The target is a phage head closure protein from Clostridium.

Target sequence: MNPGILNKKVSLLTFLEEKNEVEDTVLKLKEIKNKVYARIEPLRGKEYLENKKTEAEQIYKVTIRYRKGINTDMFIKYKDKLLNINTVINPYEANERLEIMCTQKVENNE

Starting binder sequence: DREKLRRLFRMLRYAASLSNEVQSLLSDAEYIARYSGDEGDYEQAMYEIEELTKAKEVLEEIIKTLKEMMFKYIDMLNQ

This is the structural model for those sequences.
């Protein structure tokens, strides 16, 4: 199996609870790890064509080196894109890499 | 409104945990289907793959919806 080159950098984000200045607990989306090297492969997306309002989802396969702690409640940030993590796959349970299936809504300029 | 956001977060955490368990079972079944020489094991594994894939797809939609709802509540509370 040829894993390809991990030549892009991404960040991992998750929702975390924090106390604000008056010690109330608030929930914020926080970057928990940056500079994670990845391969990013766009795959076939879905489009909804029945109405003039078109929303497309772009599907990405993001490959990184194996690490613990990545779950489907998280996000991947790549440049100015926030990718929703749908599935985390550890191929063959080999702990060599993770293949992360992600989606992003594509903003339409129309 | 903060209470609703916390409930959504808890639901998201539960759904993600359940999705991880389903994915683990799928990985196990896929391993058996690929490497088993026993026809009965293969047939059982294929059944599990088909049914667990349905469950995983539902969970993916639930998680996505919860994330979208959480963003909306966070935006409202940042007023």
């Amino acid at each position: 199996m040829n894993p390809g080159i991990l030549n892009k950098k991404v960040s991992l984000l998750t929702f975390l609870e924090e106390k604000n200045e008056v010690e109330d607990t608030v929930l914020k989306l926080k970057e928990i790890k940056n500079k994670v090297y990845a391969r990013i492969e766009p795959l076939r997306g879905k489009e909804y064509l029945e109405n003039k309002k078109t929303e497309a989802e772009q599907i990405y396969k993001v490959t990184i080196r194996y690490r613990k702690g990545i779950n489907t409640d998280m996000f991947i940030k790549y440049k100015d894109k926030l990718l929703n993590i749908n599935t985390v796959i550890n191929p063959y349970e080999a702990n060599e890499r993770l293949e992360i299936m992600c989606t992003q809504k594509v903003e339409n300029n129309e | 409104d903060r209470e609703k956001l916390r409930r959504l977060f808890r639901m998201l955490r539960y759904a993600a945990s359940l999705s991880n368990e389903v994915q683990s079972l799928l990985s196990d079944a896929e391993y058996i289907a690929r490497y088993s020489g026993d026809e009965g094991d293969y047939e059982q594994a294929m059944y599990e793959i088909e049914e667990l894939t349905k469950a995983k797809e539902v969970l993916e939609e639930i998680i996505k919806t919860l994330k979208e709802m959480m963003f909306k509540y966070i935006d409202m509370l940042n007023q």

All structures and outcomes described here are computed predictions, assessed where the two proteins meet, and none has been measured.

The starting binder is the first template, meaning the best design so far. What does L12->F/K64->H do to it?

Result: The modelled interface deteriorates sharply, and the template stays. In the template, L12 on helix 1 rests against target F15 and D73, while K64 on helix 2 forms a salt bridge with target E57. The mutant cannot be placed reliably. Phenylalanine may crowd the leucine's space, and the shorter, mostly neutral histidine may lose the salt bridge, but their effects cannot be separated.

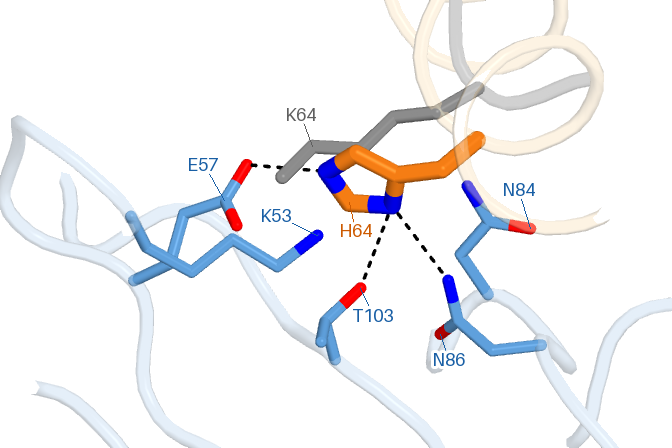
K64->H near target E57, N84 and N86, with the old side chain gray, the new one orange and target residues blue. The close-ups each come from a single predicted structure, whose polar contacts are dashed; the text counts only contacts that most of the models share.

How does the binder respond to A16->S/K56->R, one mutation in each helix?

Result: The modelled interaction gets stronger, making this the new template. S16 keeps alanine's packing against target D73 and adds hydrogen bonds to target T72 and the D73 backbone, so a small hydroxyl seems to suit this polar loop. R56 lies against target T87, which lysine only grazed. Either mutation could supply the gain, which comes despite binder R6 losing its hydrogen bond to the target T25 backbone.

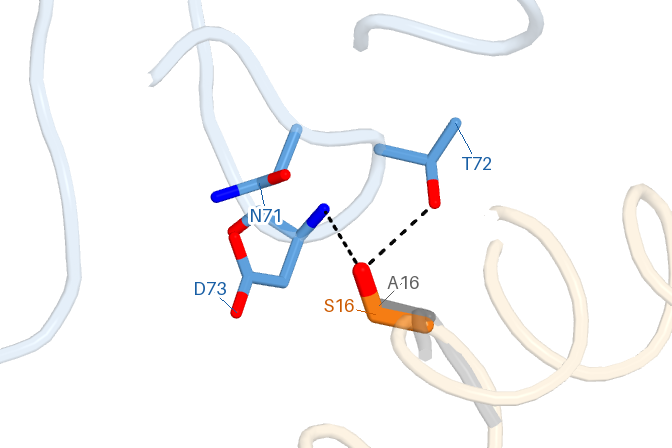
A16->S beside target N71, T72 and D73.

What follows from K72->A, on helix 2?

Result: The modelled interface is essentially unchanged, and the template is kept. Neither lysine nor alanine makes lasting contact with the target, which probably explains why the lost length and charge matter so little.

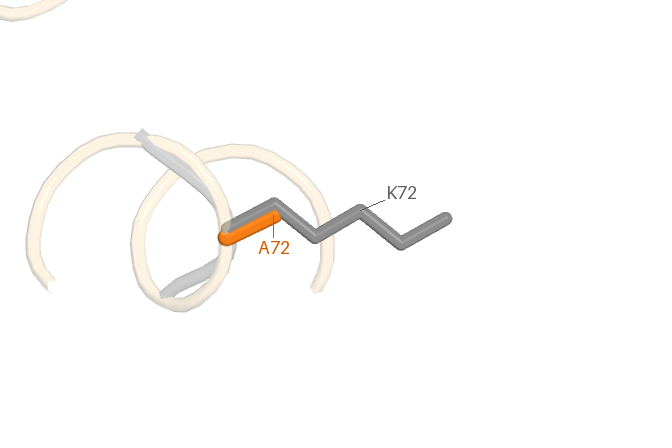
K72->A, with no target residue near enough to draw.

How does a design with S16->D/R34->Q, both on helix 1, compare?

Result: The modelled interaction is much weaker, with no dependable binding pose, so both mutations are dropped. S16 was hydrogen-bonded to target T72 and the D73 backbone, and aspartate would put a negative charge right beside the acidic D73. That repulsion is a plausible cause, although replacing binder R34, which lay against target Y92, may also contribute.

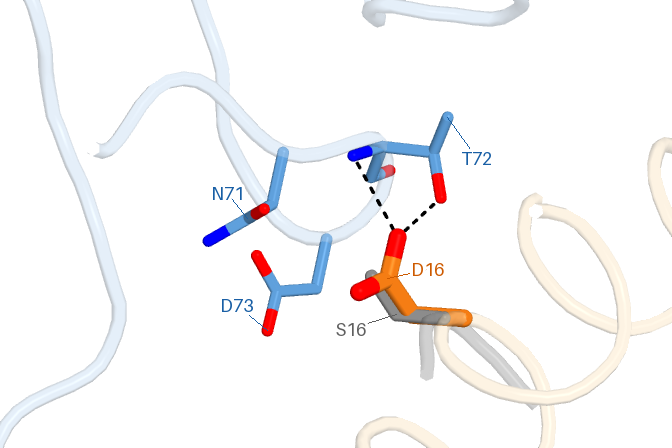
S16->D beside target N71, T72 and D73.

What is the effect of R6->Y/D28->H, also on helix 1?

Result: The modelled interface improves, and both mutations enter the template. R6 only brushed target E17, whereas Y6 packs against E17 and L27, plausibly because a broad ring covers this strand surface better than a flexible, charged chain. D28 had no steady partner, and H28 just reaches target E93, with one negative charge fewer near that glutamate. Binder E30 also settles against target Y92, while binder S27 loses its hydrogen bond to E93. The credit belongs to the pair.

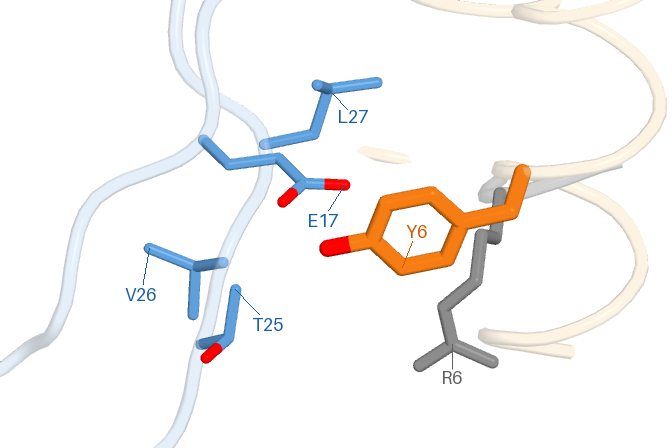
R6->Y with target E17, T25, V26 and L27.

What happens with N20->S on helix 1 and I63->R on helix 2?

Result: A large deterioration of the modelled interface leaves the template as it was. N20 hydrogen-bonded to target N71, which the shorter serine hardly reaches. R63 keeps isoleucine's packing on target T72 and adds hydrogen bonds to T72 and the N86 backbone. Its neighbours suffer, however: binder R56 and E60 stop packing on target T87 and N86, and binder K67 loses its bond to the M74 backbone. The long arginine may disturb helix 2, or the lost N71 bond may dominate.

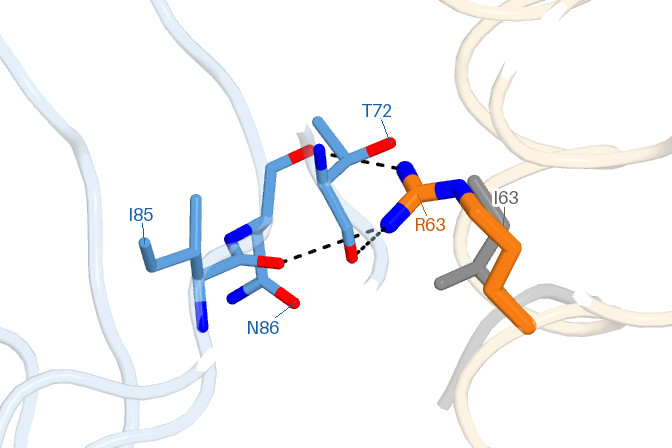
I63->R among target T72, I85 and N86.

Where does L12->P/E60->R take the design?

Result: The modelled interaction weakens greatly, and the design is set aside without a trustworthy pose. L12 packed on target F15 and D73, and proline, lacking a backbone NH, is likely to distort helix 1. E60 lay against target N86 and hydrogen-bonded to T87, and arginine brings extra length and the opposite charge. Either could be enough.

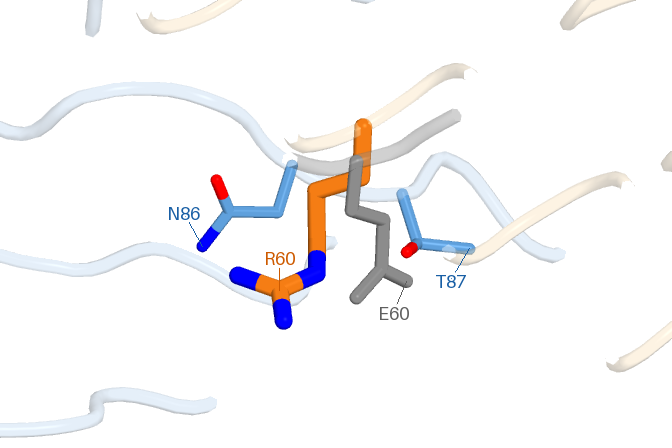
E60->R next to target N86 and T87.

What does the single mutation M70->F, on helix 2, do?

Result: The modelled interface deteriorates severely, so methionine stays. M70 packs against target F15, and with phenylalanine the prediction finds no convincing arrangement of the complex. Both side chains are hydrophobic, so shape is the likely issue: methionine can bend into a space that a rigid ring may overfill.

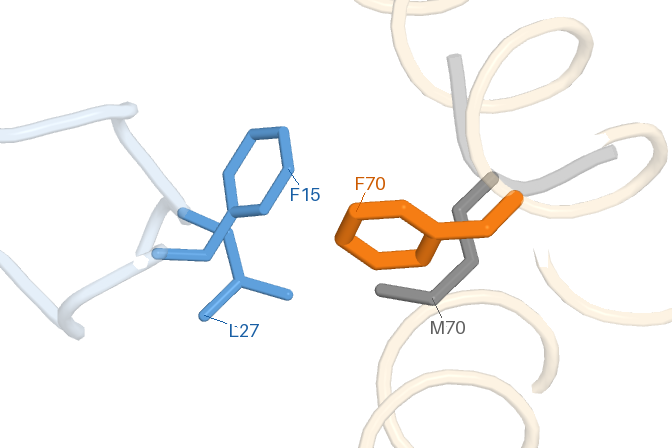
M70->F near target F15 and L27.

How does S27->D, on helix 1, affect the design?

Result: This time the modelled interaction gets stronger, and D27 joins the template. Serine rested against target E93. Aspartate instead packs on target N90 and hydrogen-bonds to its backbone, while binder H28 gains a hydrogen bond to E93. A carboxylate is a good acceptor for a backbone NH, which may be why it suits this loop.

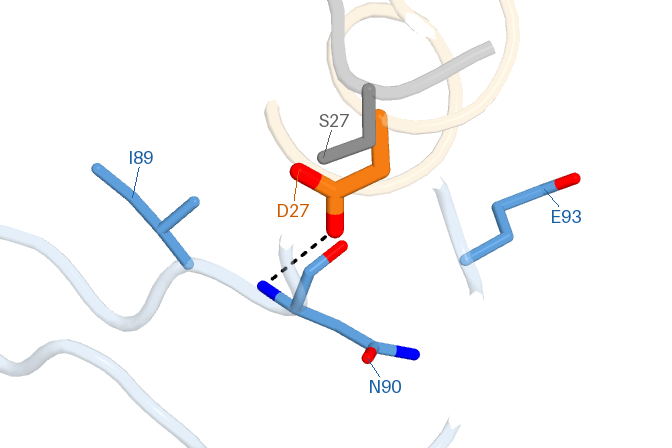
S27->D with target I89, N90 and E93.

What if the same position then changes by D27->N?

Result: The modelled interaction gets weaker, and the template keeps aspartate. N27 still packs on target N90 but loses the hydrogen bond to its backbone, and a new bond from the binder H28 backbone to target E93 does not compensate. The two side chains are almost the same size, so the advantage appears to lie in the charged acceptor, which both serine and asparagine lack.

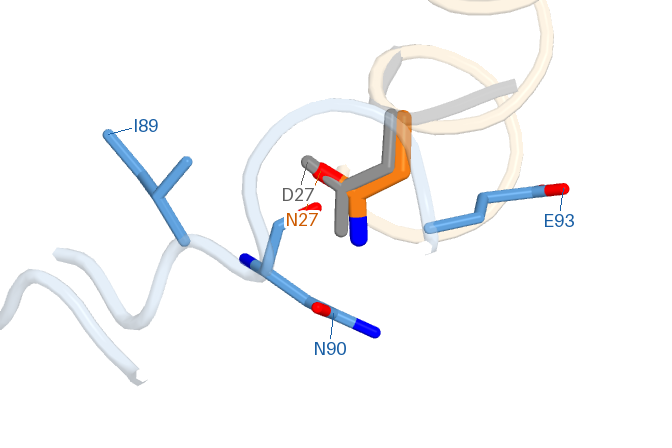
D27->N with target I89, N90 and E93.

What comes of K67->E, on helix 2?

Result: The modelled interface deteriorates drastically, and the mutation is discarded. K67 hydrogen-bonds to the backbones of target T72, M74 and I85 and to N84, while packing against D73, F75 and N84. The glutamate design has no reliable pose. Lysine's ammonium group can donate hydrogen bonds to a cluster of carbonyl oxygens, whereas a carboxylate would probably be repelled by them and by D73.

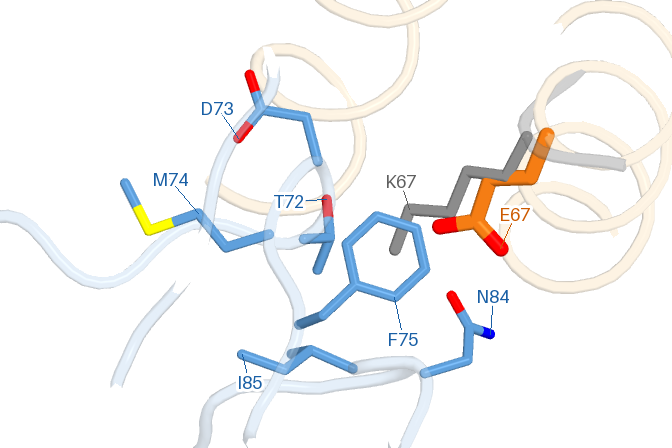
K67->E laid onto the earlier design's pose, among target T72, D73, M74, F75, N84 and I85.

How does the binder fare with Y6->R on helix 1 and I74->Y on helix 2?

Result: Its modelled interaction weakens, so the template stands. By now Y6 both packs on target E17 and L27 and hydrogen-bonds to the T25 and V26 backbones, while arginine merely skims E17 and T25. Y74 keeps isoleucine's contact with target F15, extends to K28 and L29, and bonds to the L29 backbone. Binder F71 gains target L82, but binder L12 loses F15. Removing Y6 is a likely cost, though the bulkier Y74 may share the blame.

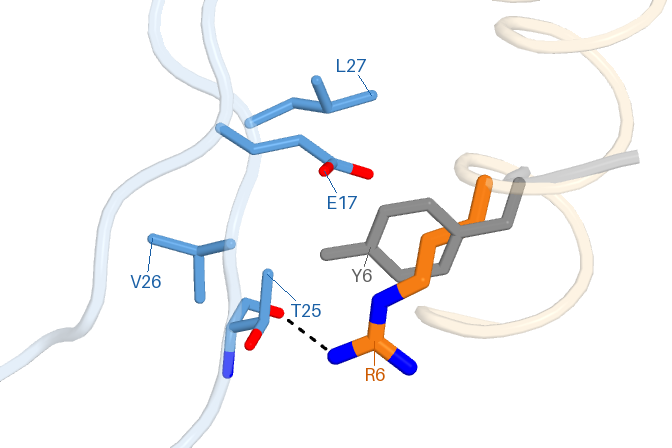
Y6->R with target E17, T25, V26 and L27.

What about E68->P/F71->I, close together on helix 2?

Result: The modelled interface deteriorates, and neither mutation is kept. E68 had only a glancing contact with target K105; proline has no steady one and may strain the helix. I71 retains target F15 and F75 but misses L29, which phenylalanine reached. Binder I74 picks up target L27 as binder Y6 loses it, and binder R2 loses a hydrogen bond to the target T25 backbone. Helix strain and reduced packing are both possible causes.

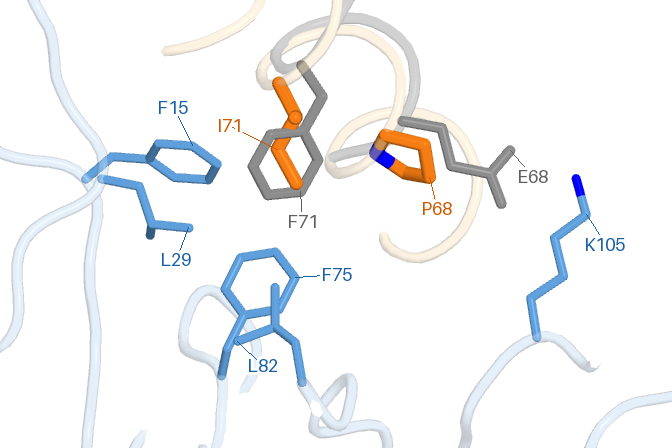
E68->P/F71->I with target F15, L29, F75, L82 and K105.

What does S24->L/R34->M, on helix 1, change?

Result: The modelled interaction holds about level, and the template is retained. Position 24 only grazes target E93, whether serine or leucine. M34 packs on target Y92 as arginine did, without its hydrogen bond. This suggests that a long side chain against the ring is enough, and makes D16 the likelier problem in the earlier S16->D/R34->Q design.

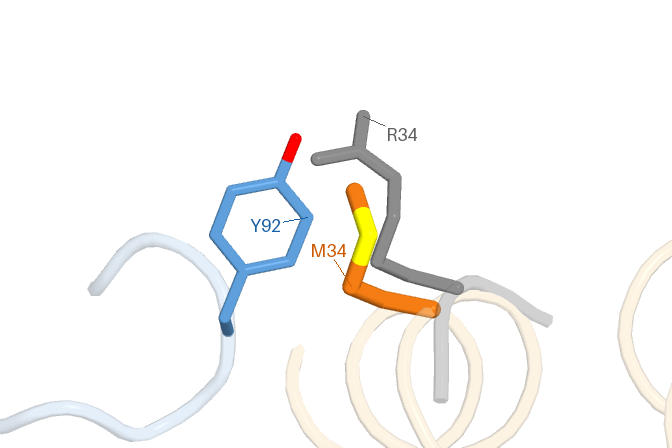
R34->M beside target Y92.

What happens when E30->M, on helix 1, is combined with I74->Y?

Result: The modelled interaction gets weaker, and the template stays. M30 packs on target Y92 just as glutamate did. Y74 spreads from target F15 to L27 and K28 and bonds to the L29 backbone, but binder L12 again loses F15, and binder R2 loses its T25 backbone bond. Both Y74 designs separate L12 from F15, hinting that the large ring displaces helix 1, though neither tests it alone.

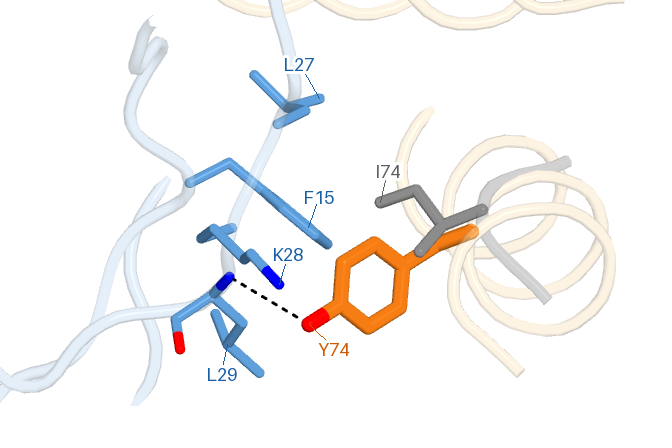
I74->Y among target F15, L27, K28 and L29.

How does F9->L/I63->Q, spanning both helices, turn out?

Result: There is no real change in the modelled interface, and the template remains. L9 keeps target L27 but gives up phenylalanine's contact with F15, while binder R13 gains a hydrogen bond to the F15 backbone. Q63 trades packing on target T72 for a hydrogen bond to it, and binder K67 loses its M74 backbone bond. Gains and losses may cancel. Position 63 seems able to take a polar residue, so polarity alone is unlikely to explain the R63 design.

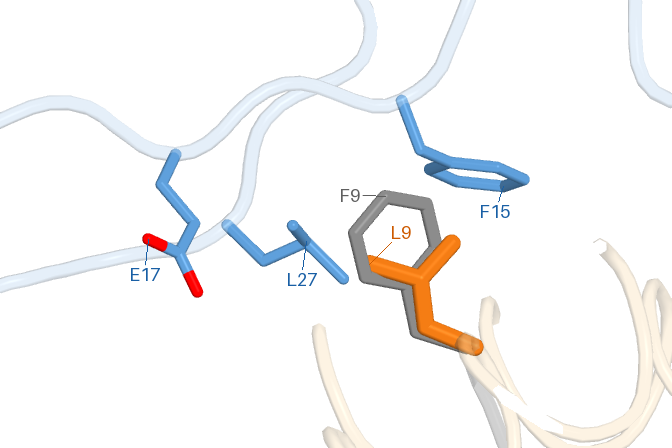
F9->L near target F15, E17 and L27.

What is the outcome of R56->I/K64->N, both on helix 2?

Result: The modelled interface deteriorates, and the design is not carried forward. I56 loses arginine's contact with target T87. N64 exchanges the salt bridge to target E57 for hydrogen bonds to N84 and N86. On helix 1, Y6 gains a bond to target E17 but stops packing on L27, and both Y6 and R2 lose the T25 backbone. The long, positive side chains seem to serve better, although their separate contributions are unknown.

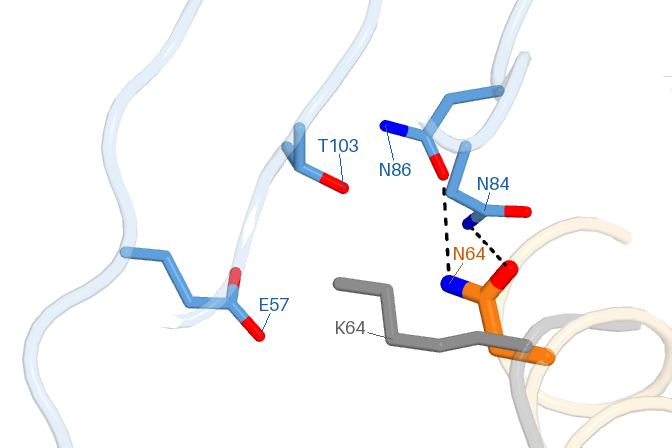
K64->N with target E57, N84, N86 and T103.

What does F71->L/I74->V, on helix 2, do?

Result: The modelled interaction stays about as strong, and the template is unchanged. L71 keeps target F15 and F75 while losing L29, and V74 still rests on F15. Binder N78 gains a hydrogen bond to the target L27 backbone as binder R2 loses its bond to T25. Reaching L29 therefore looks dispensable, which points to proline, or isoleucine's branched shape, as the trouble in E68->P/F71->I.

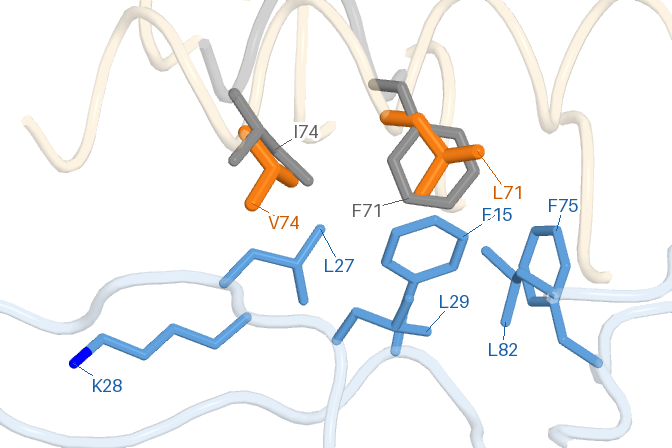
F71->L/I74->V with target F15, L27, K28, L29, F75 and L82.

The best design overall carries R6->Y/A16->S/S27->D/D28->H/K56->R. Its modelled interaction is far stronger than that of the starting binder, and its interface is predicted with confidence.

Final binder sequence: DREKLYRLFRMLRYASSLSNEVQSLLDHAEYIARYSGDEGDYEQAMYEIEELTKAREVLEEIIKTLKEMMFKYIDMLNQ

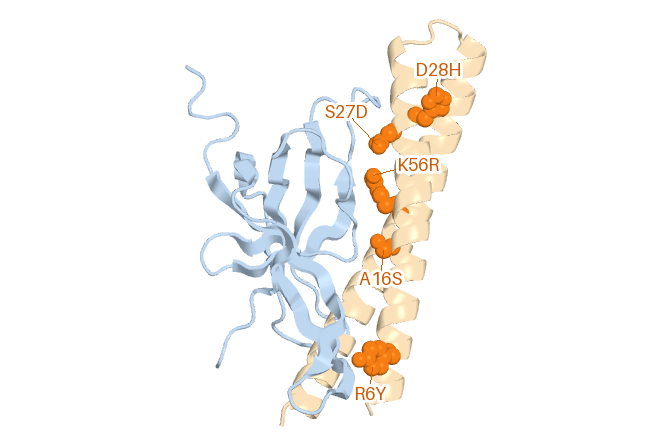
The final complex, with the target pale blue, the binder pale orange and side chains that differ from the start as orange spheres.

For this target, the predictions favor hydrophobic coverage of F15, L27 and F75, supplied by binder L5, Y6, F9, L12, M70, F71 and I74. Tyrosine suits position 6, where it combines packing with backbone hydrogen bonds, and flexible methionine suits position 70. Somewhat smaller hydrophobic residues appear tolerable at 9, 71 and 74, whereas designs with new aromatic rings at 12, 70 or 74 fare worse.

Around target N71 to M74, the predictions favor well-placed polar groups: lysine at binder position 67, small neutral serine at 16 and asparagine at 20. Along target N90 to E93, they favor aspartate at 27 for the N90 backbone, histidine at 28 for E93, and a long side chain at 34 against Y92. Binder R56, E60 and K64 are worth keeping for target T87, N86 and E57.

The main things to avoid are negative charge near target D73, extra bulk around F15 and proline within either helix. The cases for D27, K67 and M70 rest on single mutations, while the other preferences are inferred from paired ones and are less certain.